The target is an archaeal dCTP deaminase, an enzyme of nucleotide metabolism. The site addressed here centres on β-strands that offer a binder exposed backbone groups and a largely nonpolar surface, with an arginine at one side.

Target sequence: MALLSDGDIRRSLAKGELRIEPFDEKNLTPNGYDVTIEEILIPSSNTRTTQGIARIPPATRFAVSTRESVGLGPHIAGQLWLRTTWARRGVLAAFGMIDAGFSGTLTFGALNAGSDVLELPVGERFAQIVFLSLESPSSETYEKRSGTYQGQRGVTLERP

The starting design is a 63-residue minibinder: GASFVIEYNGIKLYFPDATEEEVREAIRKFAKDNGFTPAQEKQALELALQQYEKAKKGIIVSQ

Here is the predicted structure of the unmutated complex.
Amino acid sequence: MALLSDGDIRRSLAKGELRIEPFDEKNLTPNGYDVTIEEILIPSSNTRTTQGIARIPPATRFAVSTRESVGLGPHIAGQLWLRTTWARRGVLAAFGMIDAGFSGTLTFGALNAGSDVLELPVGERFAQIVFLSLESPSSETYEKRSGTYQGQRGVTLERP
Amino acid sequence: GASFVIEYNGIKLYFPDATEEEVREAIRKFAKDNGFTPAQEKQALELALQQYEKAKKGIIVSQ
Repeated sequence: MALLSDGDIRRSLAKGELRIEPFDEKNLTPNGYDVTIEEILIPSSNTRTTQGIARIPPATRFAVSTRESVGLGPHIAGQLWLRTTWARRGVLAAFGMIDAGFSGTLTFGALNAGSDVLELPVGERFAQIVFLSLESPSSETYEKRSGTYQGQRGVTLERP
Repeated sequence: GASFVIEYNGIKLYFPDATEEEVREAIRKFAKDNGFTPAQEKQALELALQQYEKAKKGIIVSQ
């Protein structure tokens, strides 16, 4: 597997092997793409914040959904890394991979494990996606593997 | 197993093929090292296990 640089990401976008919509140049990093908070849900209080600032009490779980919709071809997987800003403010994150063939927005589960109320603004960057090229195309795409979410269509690349 | 990341306070734990017990042990270690209250540890564990089950199914989707 190889980690895609910013140039590799741009080339993959141009070839249709990767989709990031909307794409903002300011969110492209040397070896990844920073995704933007669209919505914050606090399940314990059933609170949704779609603009402004969510105030998340200590020891409170929350979810973040992204503004960006991403599409990964069968040769590309993704990893997620919480931005240092939120890690230093006491956010605990637990992320799986973004499987090859995934298409859609992302939802992240997290916890305010700090001692203070966390102020989390909609529109801020939350996590970085790093993209990994697979040595060969995935034999099972996200859509085929995860029947529960079959309403999301992955990027379809025909096999040679 | 599942490829899985748990992050807190500048510490990142990457598991290329995580088991449930490895996830539980990681949360216990974070709780001990960072002085989590029982409530914080419970919430961290519930979050990690919920996200781990989604990762095993390959599920990262919008709500």

The binder's first strand pairs with the target's backbone at Ala93 and Phe95, while its second helix lies against target Arg61 and Leu111. All structures and outcomes here come from computed models of the complex, and none is measured. Each step edits the best design so far, called the parent.

## Step 1: N9I+I60M

Both edits fall in binder loops. Asn9 only grazes target Ala87, whereas Ile60 rests against target Gly96, Met97, Ile98 and Leu106. The pair is predicted to be harmful, and the parent stays. The variant cannot be placed reliably on the target, so there are no new contacts to read, and neither edit can be blamed alone.

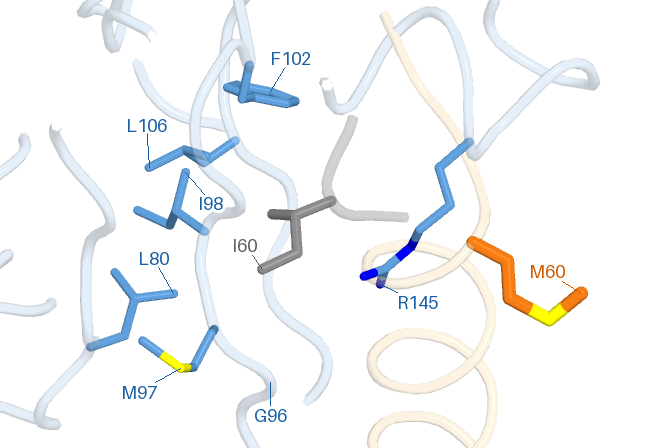
I60M laid onto the parent's pose near target Gly96, Met97, Ile98 and Leu106, with the old side chain gray, the new one orange and target residues blue. Throughout, dashed lines are the polar contacts of just the one model drawn; the discussion ignores those that don't recur across predictions.

## Step 2: F36S

The binder's loop residue Phe36 lies against target Leu92 and Ala113. With serine there, the design ranks lower and is set aside. Its pose is uncertain, but a small polar side chain probably cannot cover this nonpolar patch as the ring does.

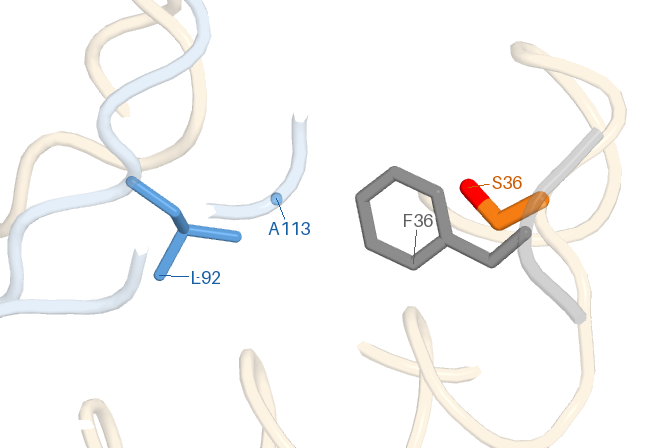
F36S laid onto the parent's pose, beside target Leu92 and Ala113.

## Step 3: E7Q

Glu7, in the binder's first strand, touches target Trp81 and Leu82, hydrogen-bonds to the Leu82 backbone and pairs its own backbone with Ala93. The edit is expected to enhance affinity, and the variant becomes the parent.

Gln7 keeps those hydrogen bonds, adds one to the backbone of target Leu80 and meets target Phe95, as does the side chain of binder Val5. Elsewhere, binder Glu46 loses its salt bridge to target Arg61. The likely advantage is that an amide can donate hydrogen bonds to backbone carbonyls, which a charged carboxylate cannot, and is less costly to bury.

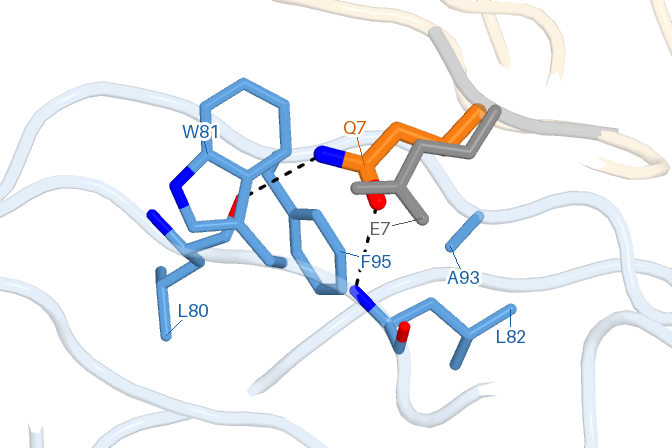
E7Q among target Leu80, Trp81, Leu82, Ala93 and Phe95.

## Step 4: E46G

Glu46, in the binder's second helix, still leans on target Arg61. Removing its side chain is predicted to be harmless, and with no gain the parent is kept. Gly46 hydrogen-bonds to Arg61 through its backbone, which suggests that the glutamate's contact is replaceable.

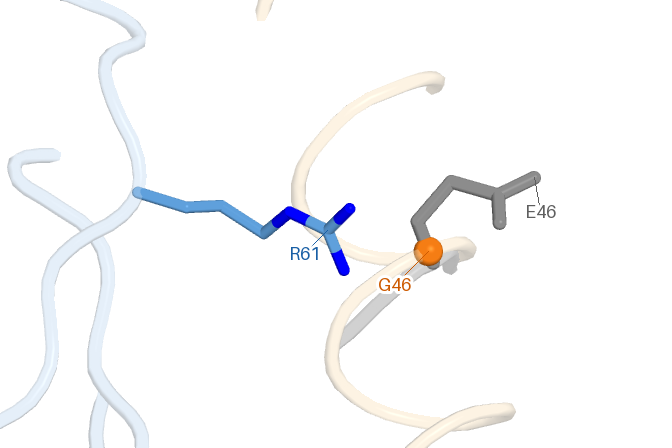
E46G beside target Arg61.

## Step 5: Y8F+Q51F

Tyr8, in the binder's first strand, covers target Gly90, Leu92 and Ala113, and Gln51, in its second helix, touches target Ala94. The variant ranks far lower and is dropped. No dependable pose emerges. Losing the tyrosine hydroxyl or crowding a ring against Ala94 could be responsible, but this step cannot separate them.

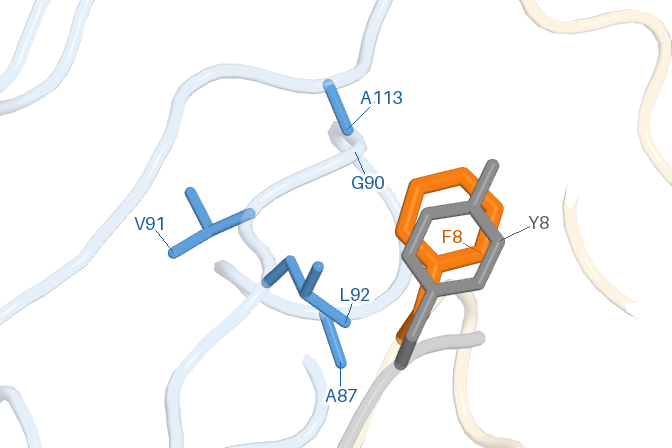
Y8F near target Gly90, Val91, Leu92 and Ala113.

## Step 6: Q43D

From the binder's second helix, Gln43 hydrogen-bonds to target Arg61 and lies against both Arg61 and Leu111. Aspartate is expected to reduce affinity sharply, so the parent stands. The model gives no trustworthy placement. Although an acid beside arginine looks attractive, aspartate may be too short to reach Arg61 while covering Leu111, and it suits helices poorly.

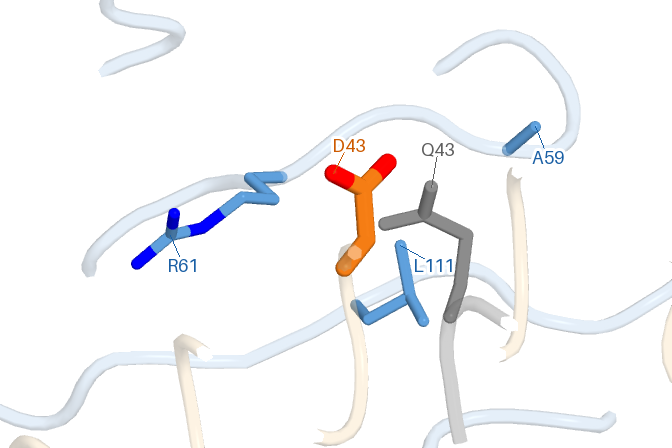
Q43D with target Ala59, Arg61 and Leu111.

## Step 7: E46D

This edit shortens binder Glu46, which touches target Arg61, while keeping its charge. The design ranks lower and is not kept. Asp46 hardly reaches the arginine. Since glycine is tolerated here, lost side-chain contact is an incomplete explanation; a carboxylate held close to the helix backbone may itself be unfavorable.

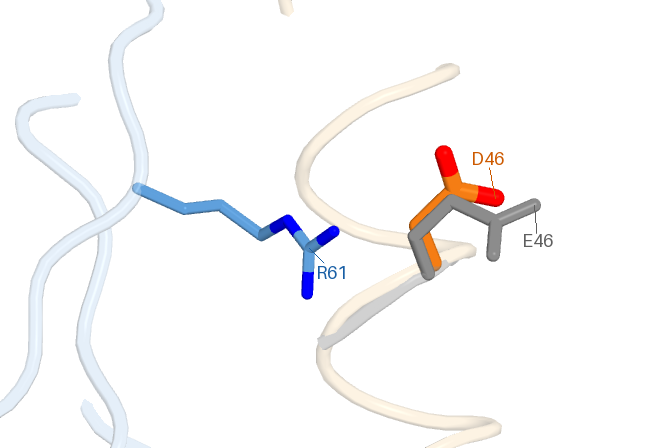
E46D next to target Arg61.

## Step 8: P16K

Pro16 sits in the binder's second strand and has no consistent contact with the target. Lysine is predicted to be very helpful, and it joins E7Q in the parent.

The pose shifts. Lys16 lies against target Gln152 and Arg153 and forms a backbone-to-backbone hydrogen bond with Gly154, near the target's C-terminus. Proline lacks a backbone NH and fits strands poorly, so its removal probably frees this strand to pair with the target. Charge attraction is an unlikely reason, as Arg153 is also positive.

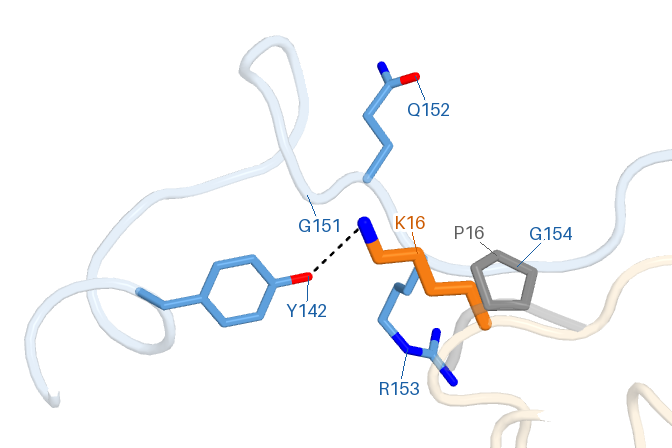
P16K, with the old binder laid onto the new pose, near target Gly151, Gln152, Arg153 and Gly154.

## Step 9: Q43V

Valine replaces binder Gln43, which touches target Leu111 and hydrogen-bonds to target Arg61. The change is predicted to be very harmful and is discarded. Val43 still touches both residues but cannot make the hydrogen bond, and Arg61 now meets binder Leu47 instead of Glu46. The lost polar contact, along with a β-branched residue in a helix, may explain the drop.

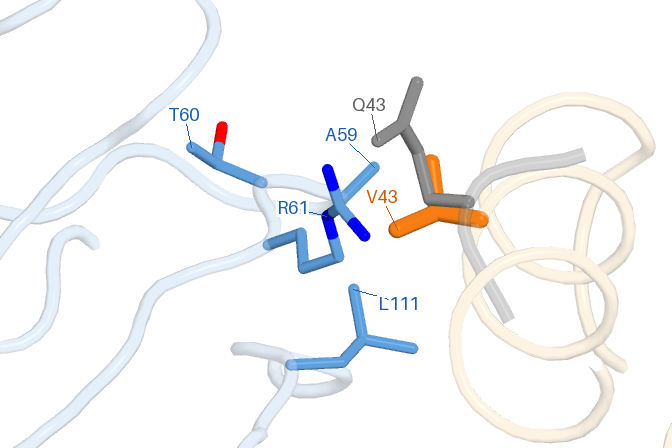
Q43V facing target Ala59, Thr60, Arg61 and Leu111.

## Step 10: Q43A+Q50E

Binder Gln43, the hydrogen-bond partner of target Arg61, now changes together with Gln50, which only brushes that arginine from two helical turns away. The variant ranks about level with the parent, which stays.

Ala43 keeps only the contact with target Leu111, while binder Glu50 and Glu46 both form salt bridges to Arg61. These may compensate for the missing hydrogen bond, and alanine suits a helix, but neither edit is tested alone.

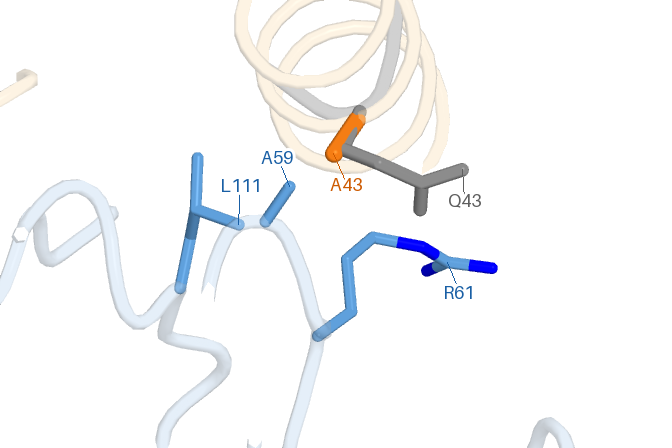
Q43A near target Ala59, Arg61 and Leu111.

## Step 11: A55S+I60S

Ala55, in the binder's second helix, makes no lasting target contact, and its loop residue Ile60 now rests on target Gly96 and Met97. The pair ranks higher, and both edits are carried forward.

Ser55 just grazes Gly96, and Ser60 has no regular partner on the target. These contacts do not explain the gain, and the credit cannot be assigned to either serine.

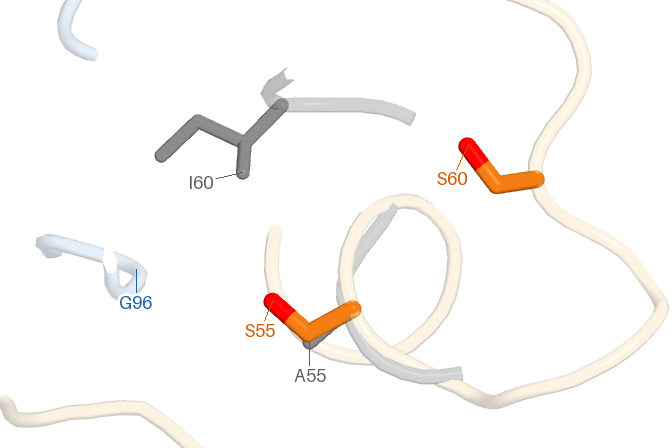
A55S+I60S, with the old binder laid onto the new pose, near target Gly96.

## Step 12: Q43E

This edit turns the amide of binder Gln43, set against target Arg61 and Leu111, into an acid of the same length. It is expected to leave affinity about unchanged, and the parent is retained. Glu43 forms a salt bridge with Arg61 and still covers Leu111. Compared with aspartate, this suggests that reach and helical fit matter more here than charge.

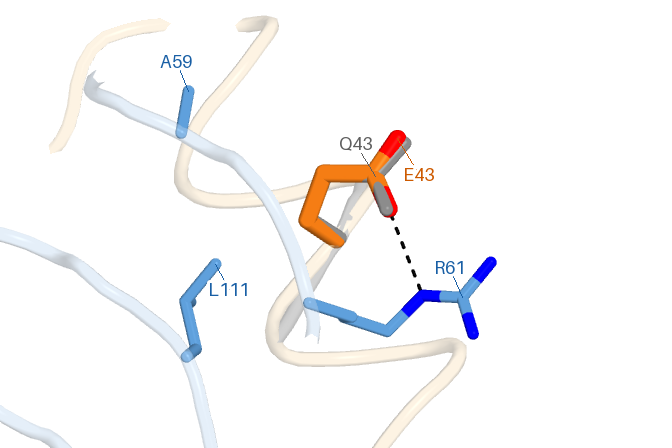
Q43E alongside target Ala59, Arg61 and Leu111.

## Step 13: T19E

Thr19, in a binder loop, makes glancing contact with target Arg153. Glutamate is predicted to be harmful and is not adopted. Glu19 finds no stable partner, despite the nearby arginine. Binder Gln7, Ile11 and Leu13 also lose their packing against target Trp81, Leu157 and Val155, respectively, so the edit may disturb how both strands sit.

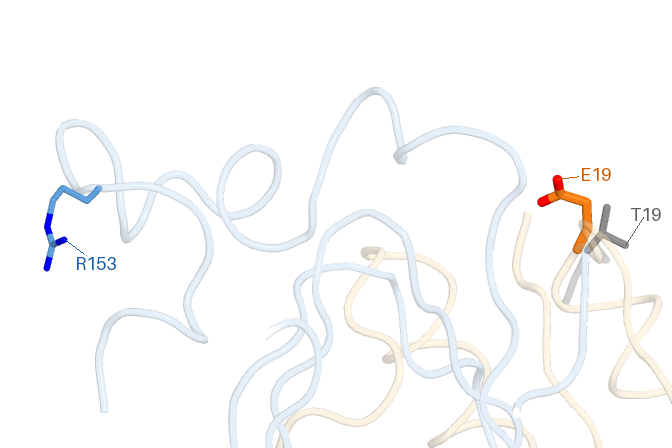
T19E near target Arg153.

## Step 14: Y14N

Tyr14, in the binder's second strand, pairs its backbone with target Thr156, touches Thr156 and Glu158, and hydrogen-bonds to Glu158. The asparagine variant ranks about the same, leaving the parent in place. Asn14 holds no persistent target contact, so the tyrosine's interactions seem to contribute less than their appearance suggests.

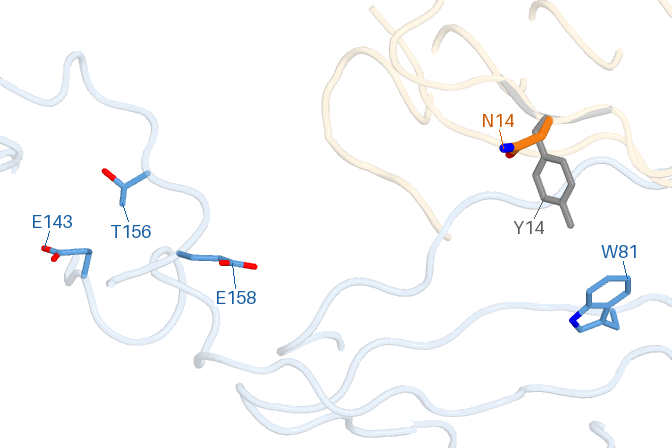
Y14N with target Trp81, Glu143, Thr156 and Glu158.

## Step 15: Y14A

The same binder tyrosine, lying over target Thr156 and Glu158, is cut back to a methyl group. This is predicted to be harmless, and the parent is again kept. Like asparagine, Ala14 has no consistent contact. Neighboring residues probably suffice to hold the strand in place.

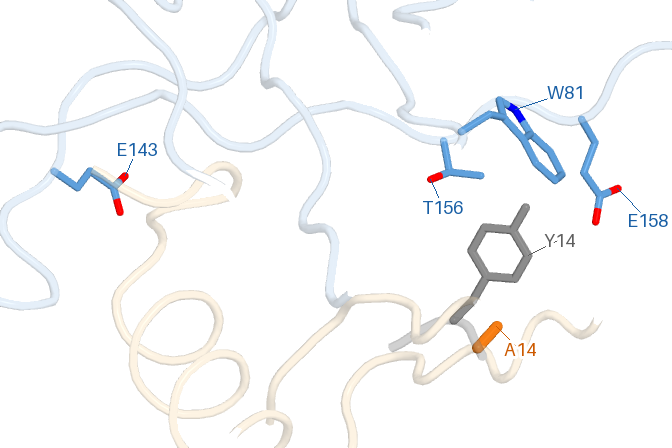
Y14A among target Trp81, Glu143, Thr156 and Glu158.

## Step 16: V5E

Val5, in the binder's first strand, both pairs with the backbone of target Phe95 and packs against that residue. Glutamate is expected to reduce affinity greatly, and valine stays. The variant has no reliable modelled pose. A plausible cause is that a charge replaces a nonpolar, strand-favoring side chain just where the two backbones meet.

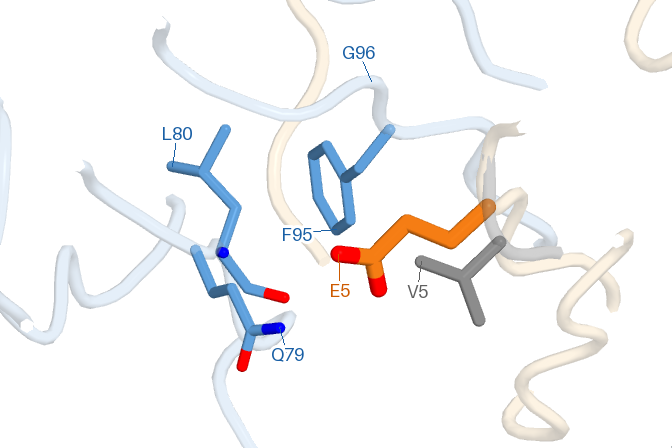
V5E laid onto the parent's pose, near target Gln79, Leu80, Phe95 and Gly96.

## Step 17: K16H

In the current parent, binder Lys16 hydrogen-bonds to the backbone of target Gly151, lies along Arg153 and pairs with Gly154. Histidine ranks about equally, so lysine remains. His16 touches target Gln152 and Arg153 and preserves the Gly154 pairing. This supports the idea that the earlier gain comes from replacing proline more than from lysine itself.

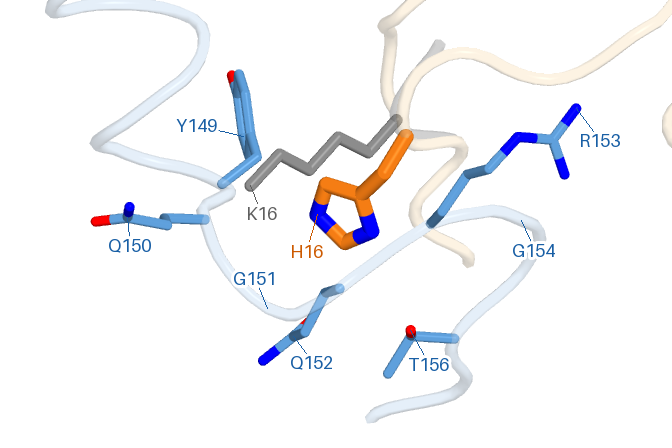
K16H beside target Gly151, Gln152, Arg153 and Gly154.

## Step 18: N9L

The binder's loop residue Asn9 lightly touches target Ala87 and Pro160. Leucine is predicted to be harmless but brings no gain, and the parent stands. Leu9 only skims those residues and target Gly90, probably too loosely for its nonpolar surface to count.

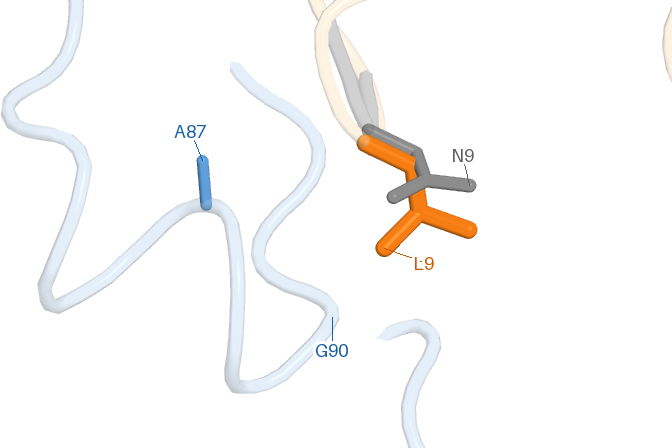
N9L near target Ala87 and Gly90.

## The resulting design

The best design carries E7Q+P16K+A55S+I60S and ranks far higher than the starting one.

Its sequence is: GASFVIQYNGIKLYFKDATEEEVREAIRKFAKDNGFTPAQEKQALELALQQYEKSKKGISVSQ

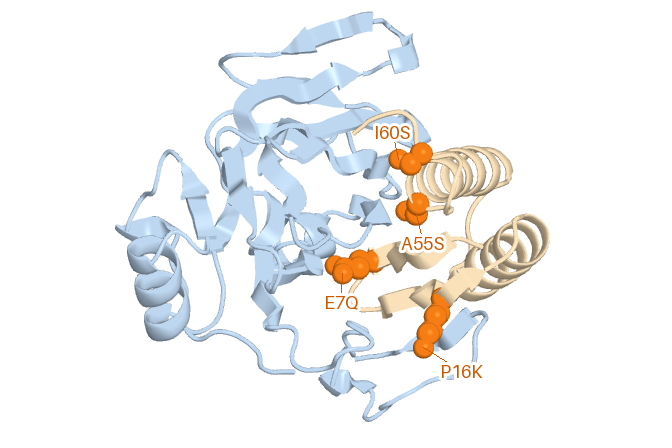
The whole final complex, with the target pale blue, the binder pale orange and the side chains that differ from the start as orange spheres.

## What this target wants

The predictions favor a binder that pairs its strands with the target's backbone at both Ala93 to Phe95 and Gly154 to Glu158. In the binder's first strand, they favor nonpolar valine over an acid at position 5, and a neutral amide at 7 that can bond to the target's backbone. In the second, position 16 needs a backbone free to pair, with lysine and histidine serving about equally. Binder Ile11 and Leu13 cover target Leu157 and Val155 in the model, though neither is edited.

Around target Leu92, the predictions support keeping the ring of binder Phe36, and leaving Tyr8 and Gln51 alone, although those two are tested only together. Facing target Arg61 and Leu111, binder position 43 does well with a long polar side chain, glutamine or glutamate; alanine is tolerated when accompanied by Glu50. Serines at 55 and 60 are favored as a pair, while position 14 accepts small residues and position 9 accepts leucine.

The binder choices to avoid, by these predictions, are proline at 16, serine at 36, aspartate or valine at 43, aspartate at 46, and glutamate at 5 or 19. A nearby target arginine is not reason enough to add an acid: the side chain must also reach it and suit the local backbone.